# Fitting a nanobody to demethylrebeccamycin-D-glucose O-methyltransferase

This site on demethylrebeccamycin-D-glucose O-methyltransferase posed a problem of mixed chemistry. Its strands and loops placed leucine, valine and methionine among amides, carboxylates and exposed backbone. Covering greasy surface generally pays, but stripping water from a polar group is costly unless the binder supplies a new partner.

Target sequence: MTKTRIIETNQGIQGELNVTVYDQMMKRLRDKGWMETSQIIKSGIDKGLALEVGPGPGYLGLEWLKKTSNTQLMALDVSPDMIQLAEKNAQEYGLYQRVSYVLGNALSMPFEDEMYDAVFSSGSLHEWEEPQKVFNEINRVLKPGGLYFIGDLRRDMNLLLRWFLIWSTKPKEIIPGLITSIQASYTLKEIIDILQESQLQPTSVKKDPIGLSVIGRKVK

Starting nanobody: QLQLVESGGGLVQPGGSLRLSCEASGFTLSIIFSGWYRQAPGKQRELVAFITDKDGTLYADSVKGRFTISRDNAKNTVYLQMNSLRPEDTAIYYCATYAVTESSYRSGKTYWGKGTPVTVSS

This is the structural model for those sequences.
Amino acid sequence: MTKTRIIETNQGIQGELNVTVYDQMMKRLRDKGWMETSQIIKSGIDKGLALEVGPGPGYLGLEWLKKTSNTQLMALDVSPDMIQLAEKNAQEYGLYQRVSYVLGNALSMPFEDEMYDAVFSSGSLHEWEEPQKVFNEINRVLKPGGLYFIGDLRRDMNLLLRWFLIWSTKPKEIIPGLITSIQASYTLKEIIDILQESQLQPTSVKKDPIGLSVIGRKVK
Amino acid sequence: QLQLVESGGGLVQPGGSLRLSCEASGFTLSIIFSGWYRQAPGKQRELVAFITDKDGTLYADSVKGRFTISRDNAKNTVYLQMNSLRPEDTAIYYCATYAVTESSYRSGKTYWGKGTPVTVSS
């Protein structure tokens, strides 16, 4: 029996220390090859103008840019401290000119209708106060025929896998936040129900050992 | 309020060149990016070229190597140099600029010009 979801307080990451700890964890995920970069590209998101929702330190978007050509990235985050870090990381990648970071809330994205060829997000879905509204904003900013990929942890992952994920996580200072994120994450069934109340009509809603993904194309 | 005026369109033979200009005027807090879009008869509007305030660029596959987007901050103008023009480049070309123009820097908006027609025909 899967435990009831515990909502994460969405205050954003504050302070230089907290941002640094989160950066170290995300860098480690990149170095282990545990980012969804290849899945995003395999779903057809490999050209044009893309939006990343909730880039955090920016490694997923930067890895996506590194492995694609003729692409440009816009990224939206609520945290000024995260944006500052992501810009620093983009400069270290030599990709500063291929990404622009925008301060804003995914519930009311500061972008025009039908602006993007693609939207992707990872690790942010559980933080969205009203995920149905964010799904509708993703649909709004996508061009007709535009693609999307939304991934996150899932609350109903195998308990042994949960233990291993927690045990293997570094730096150890991030572990309380990881536990909170797992408890705030959705099950596949819950996301399917939320999608039915939204304007997105995904091609695929899949679960992985520790996560889930929502993949689709905006119908005109 | 930001206003965009396109110029430089017209009739040209295949293989010819045109230079489109998009001059911005009015109040703005920050321009994040500008672009050229086109709409051919019976087709959807498509992005042709895109440039950011950091000079990052993006081109549609169909124009790559033939078109060049650039900007001149002193003139508040974005250019599209179109070389080796083909009949399929025939369209109305629109300038668009995404800018923050309100006191809240989180409220961005795209502004559009009225378009300049380009016809490539022998």

All structures and outcomes here came from a computational model and remain unverified by experiment. Residues are numbered sequentially along each chain, not by an antibody scheme.

## 1. Tyr98Phe

The binder's Tyr98, in CDR3, lay against target Pro110 and hydrogen-bonded to its backbone. For the Tyr98Phe variant, binding was expected to be stronger than the starting nanobody's, and the change was kept. Phe98 gave up the hydrogen bond but touched target Val102 as well as Pro110, suggesting that a plain ring suited this nonpolar patch better.

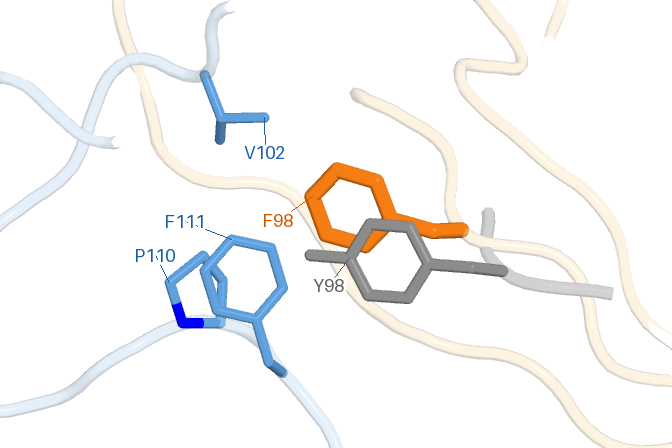
Tyr98Phe beside target Val102, Pro110 and Phe111, with the old side chain gray, the new one orange and target residues blue. Only one of the repeated predictions is pictured each time, with dashes for its possible hydrogen bonds; a bond that most other predictions lack is treated as absent in the text.

## 2. Ile32Trp/Phe33Met/Thr52Leu/Tyr105Trp

In CDR1, Ile32 grazed target Met74 and Ser100, while Phe33 rested on Met74 and Met115. CDR2's Thr52 brushed target Gln72, Gln97 and Ser100, and CDR3's Tyr105 leaned on target Leu103.

For binding, the combination was predicted to be highly detrimental, and it was dropped. No reliable bound arrangement emerged. Added bulk may have crowded the interface, but no single change could be blamed.

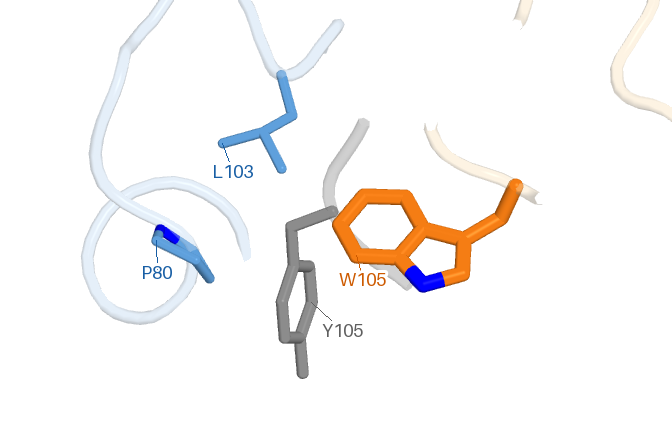
Tyr105Trp near target Pro80 and Leu103, with the variant overlaid on the earlier design's pose.

## 3. Leu58Ile

Leu58 in CDR2 covered target Gly48, Leu49, Asn70 and Thr71. Incorporating Leu58Ile left predicted affinity about the same, so leucine stayed. Isoleucine reached target Gly48, Thr71 and Gln72, apparently trading one set of contacts for a comparable one.

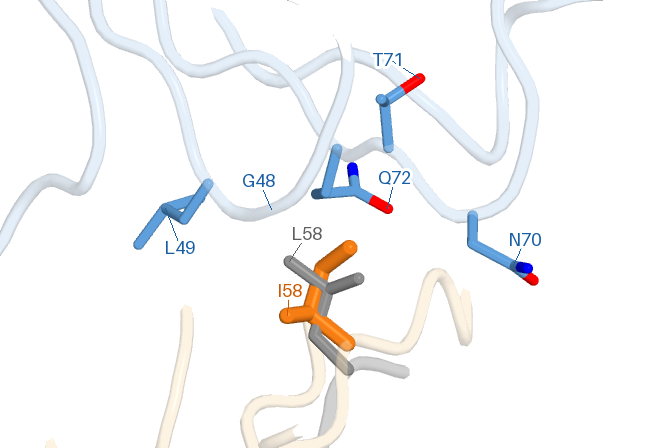
Leu58Ile with target Gly48, Leu49, Asn70, Thr71 and Gln72.

## 4. Lys54Asn

Lys54 in CDR2 lay along the target's helical residues Tyr96 and Gln97. The Lys54Asn variant was expected to bind far more weakly than the best design so far and was set aside. It could not be placed confidently on the target. Plausibly, the short amide could not replace lysine's long hydrocarbon stem, though the lost charge may also have mattered.

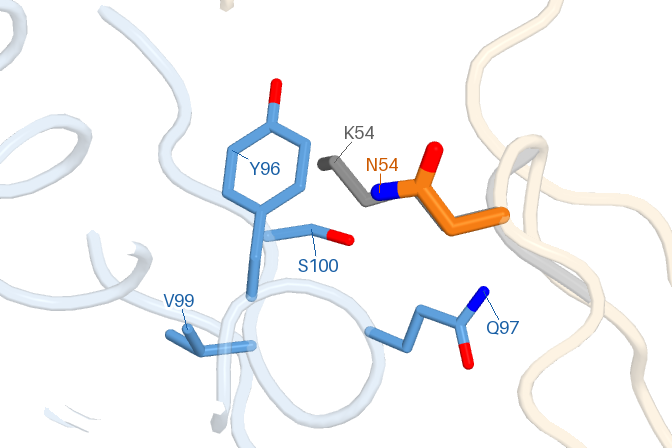
Lys54Asn, superimposed on the earlier design's pose, near target Tyr96, Gln97, Val99 and Ser100.

## 5. Tyr105Pro/Arg106Gln

Both CDR3 residues faced target Leu103, Tyr105 closely and Arg106 only marginally. The pair of changes was predicted to be strongly beneficial and was carried forward.

The roles switched: Gln106 now sat against Leu103, while Pro105 only skimmed it. Proline restricts the backbone and may have steadied a useful loop shape, but this design did not separate the two contributions.

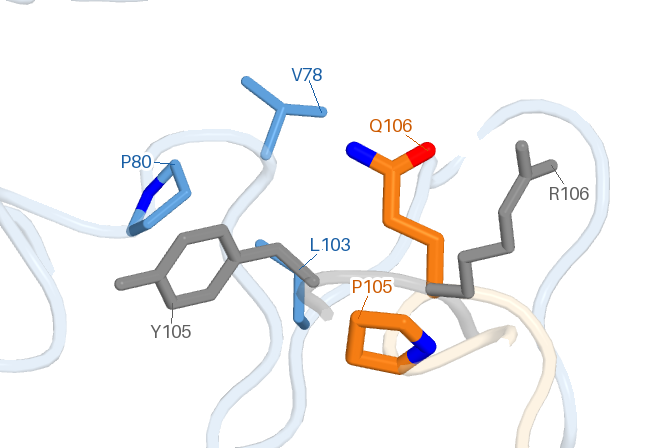
Tyr105Pro/Arg106Gln beside target Val78, Pro80 and Leu103.

## 6. Lys54Ser/Thr110Met

Binder Lys54 contacted target Tyr96 and Gln97 and hydrogen-bonded to the Val99 backbone, while CDR3's Thr110 met target Glu112. Incorporating both changes sharply reduced predicted affinity, and neither was kept. The model found no convincing complex. Shortening Lys54 was again a likely cause, although Met110 could have contributed.

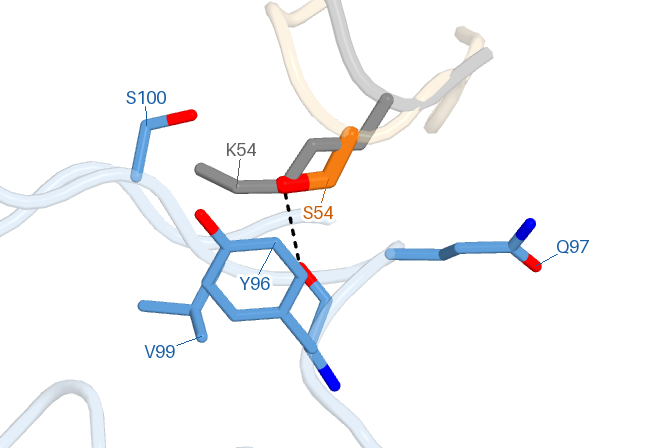
Lys54Ser near target Tyr96, Gln97, Val99 and Ser100.

## 7. Gly56Tyr

Gly56 in CDR2 made glancing contact with target Gln72 and Gln97. For Gly56Tyr, expected binding was much weaker than for the best design so far, so glycine stayed. With no trustworthy pose, the reason remained a guess: the ring may not have fitted, or the turn may have needed glycine's backbone freedom.

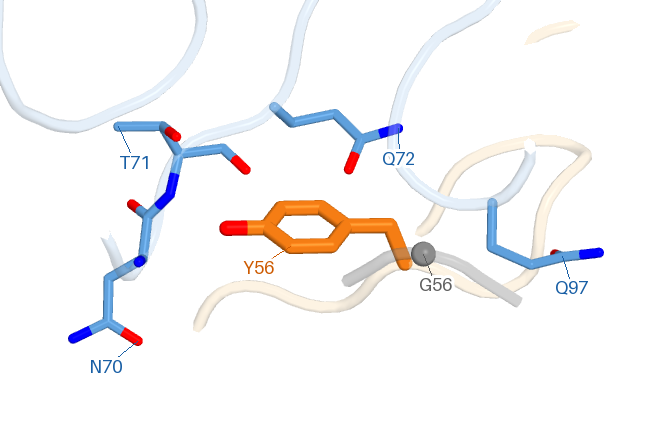
Gly56Tyr alongside target Asn70, Thr71, Gln72 and Gln97.

## 8. Phe98Tyr

Binder Phe98 rested on target Val102 and Pro110, and this change restored its original hydroxyl. In the model, Phe98Tyr was very detrimental to binding and was rejected.

Tyrosine touched the same residues, so packing alone did not explain the drop. Its hydroxyl made no hydrogen bond to the target this time and may have been costly to bury, in keeping with design 1.

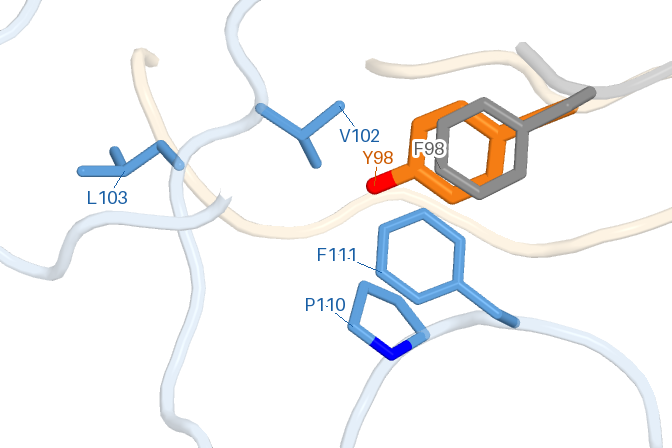
Phe98Tyr with target Val102, Leu103, Pro110 and Phe111.

## 9. Pro105Ala

Pro105 in CDR3 only just reached target Leu103. Incorporating Pro105Ala was predicted to reduce affinity greatly, and proline was retained. Alanine made the same faint contact, which pointed to loop conformation as proline's likely contribution. A residue can matter while hardly meeting the target.

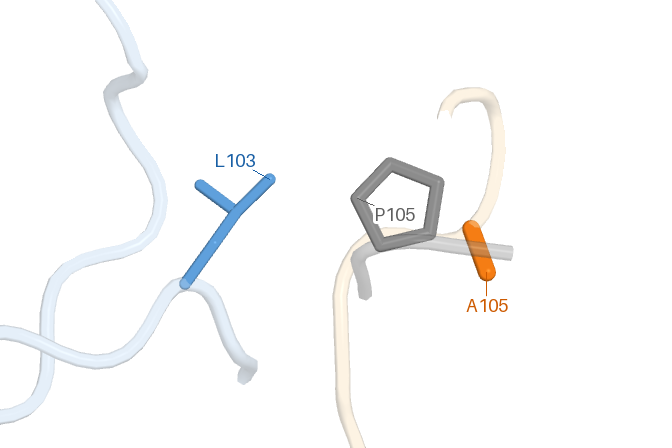
Pro105Ala next to target Leu103.

## 10. Thr52Asn

Thr52 in CDR2 sat loosely by target Gln72, Gln97 and Ser100. The Thr52Asn variant was expected to bind more strongly, and it became the best design so far.

Asn52 hydrogen-bonded to target Gln72 and the Gln97 backbone, and binder Phe50 gained contact with Gln72. The amide probably reached polar partners that threonine's shorter side chain could not.

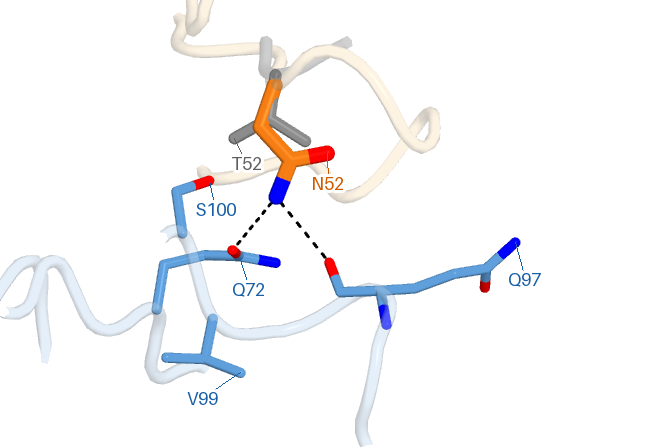
Thr52Asn among target Gln72, Gln97, Val99 and Ser100.

## 11. Thr57Leu/Ser104Asp/Gln106Met/Lys109Arg

CDR2's Thr57 grazed target Gln72. In CDR3, Ser104 had no lasting contact, Gln106 lay on target Leu103, and Lys109 brushed target Pro110. For binding, the set was computed to be beneficial, and all four changes were kept.

The Leu57 backbone hydrogen-bonded to target Gln72, and Met106 spread across target Leu103 and Gly104. Binder Asp104 and Arg109 were no more engaged than their predecessors. Either new interaction could have helped, but no change was tested alone.

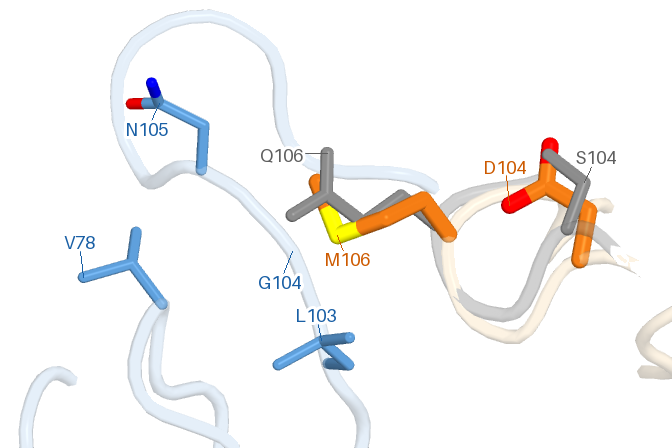
Ser104Asp/Gln106Met with target Val78, Leu103, Gly104 and Asn105.

## 12. Phe50Asn

Phe50 in CDR2 pressed against target Leu49 and Gln72. Incorporating Phe50Asn cut modelled affinity steeply, so the ring stayed.

Asn50 and the binder's Gly56 backbone hydrogen-bonded to target Gln72, but the Leu49 contact vanished. Binder Asn52 and Leu57 lost their bonds to Gln72, as did framework Trp112 to target Glu112. The new amide seemingly sacrificed hydrophobic cover only to compete for an occupied partner.

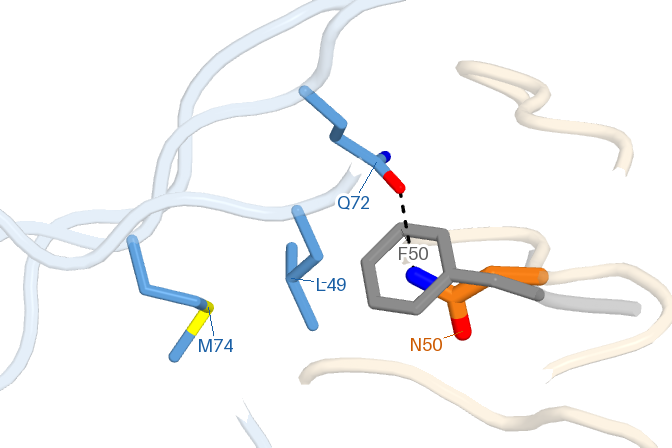
Phe50Asn beside target Leu49, Gln72 and Met74.

## 13. Leu58Val/Gly108Lys

Binder Leu58 spanned target Gly48, Leu49 and Asn70 through Gln72, while CDR3's Gly108 skimmed target Pro110. Expected binding for this variant fell far below that of the best design so far, and it was discarded.

Val58 no longer reached target Asn70 or Thr71, Lys108 met target Val102, and binder Trp112 lost its hydrogen bond to target Glu112. Valine may have been too short, or lysine may have distorted CDR3.

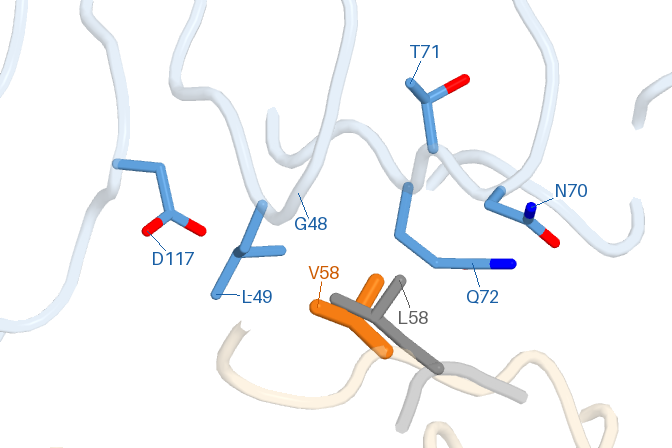
Leu58Val with target Gly48, Leu49, Asn70, Thr71, Gln72 and Asp117.

## 14. Ile32Val

Ile32 in CDR1 lightly touched target Met74 and Ser100. For binding, Ile32Val was predicted to be roughly neutral, and isoleucine remained.

Valine kept those light contacts, so the extra methyl group seemed dispensable. The binder's Tyr59 backbone gained a hydrogen bond to target Asn70, while binder Trp112 lost its bond to target Glu112, possibly an even trade.

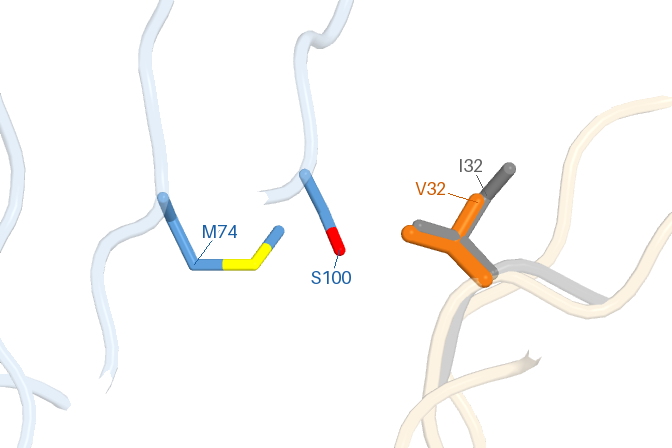
Ile32Val near target Met74 and Ser100.

## 15. Met106Arg

Met106 in CDR3 covered target Leu103 and Gly104. Incorporating Met106Arg did not appreciably alter computed affinity, and methionine stayed. Arginine still lay on Leu103 and hydrogen-bonded to the target's Val78 backbone, perhaps offsetting the lost Gly104 contact.

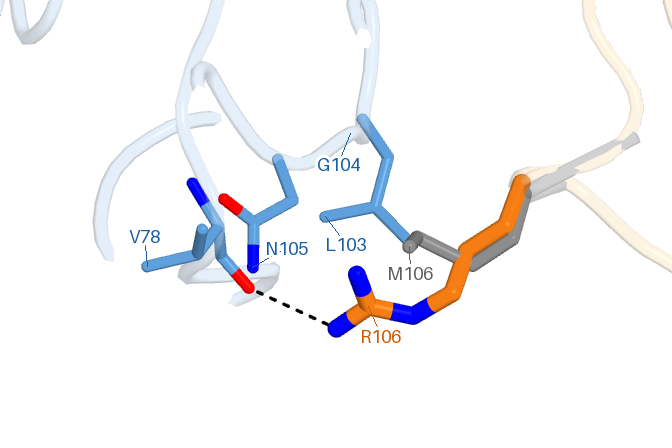
Met106Arg beside target Val78, Leu103, Gly104 and Asn105.

## 16. Leu29Tyr/Phe33Tyr/Asp55Gly/Phe98Arg

CDR1's Leu29 and CDR2's Asp55 had no persistent target contacts. Binder Phe33 sat on target Met74 and Met115, and binder Phe98 on target Val102, Pro110 and Phe111. The variant was expected to bind much more weakly than the best design so far and was not adopted.

Tyr33 kept both methionine contacts, and Tyr29 and Gly55 remained unengaged. Arg98 touched Pro110 and hydrogen-bonded to its backbone but left Val102 and Phe111, while binder Leu58 lost target Thr71. Putting a charge on the nonpolar patch was a plausible, though not isolated, cause.

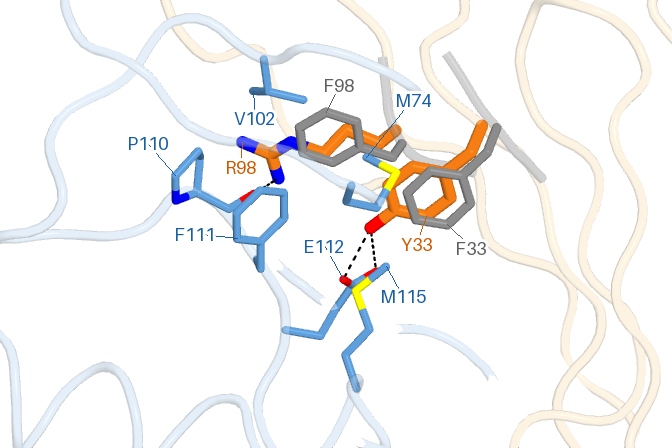
Phe33Tyr/Phe98Arg with target Met74, Val102, Pro110, Phe111, Glu112 and Met115.

## What the predictions favored

The best overall was design 11, predicted to bind far better than the start. It carried Thr52Asn/Thr57Leu/Tyr98Phe/Ser104Asp/Tyr105Pro/Arg106Met/Lys109Arg.

Final nanobody: QLQLVESGGGLVQPGGSLRLSCEASGFTLSIIFSGWYRQAPGKQRELVAFINDKDGLLYADSVKGRFTISRDNAKNTVYLQMNSLRPEDTAIYYCATFAVTESDPMSGRTYWGKGTPVTVSS

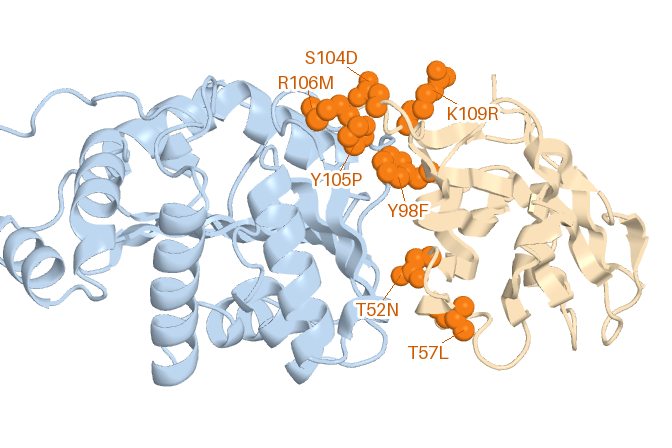
The final complex, with the target pale blue, the binder pale orange and side chains differing from the start as orange spheres.

The predictions favored nonpolar side chains on the target's greasy patches: binder Phe98 on Val102, Pro110 and Phe111, binder Phe50 on Leu49, and leucine or isoleucine at binder position 58. Binder Phe33 covered target Met74 and Met115, though it was never changed alone. On the polar side, they favored binder Asn52 bridging target Gln72 and the Gln97 backbone, with the long Lys54 side chain lying along target Tyr96 and Gln97. In CDR3, they preferred Pro105, probably for shape, and accepted either methionine or arginine at 106 against target Leu103.

In the binder, the predictions argued against adding a hydroxyl at 98, shortening Lys54, putting a bulky ring at Gly56 or relaxing Pro105 to alanine. They also disfavored giving up aromatic packing for a hydrogen bond, most clearly at Phe50.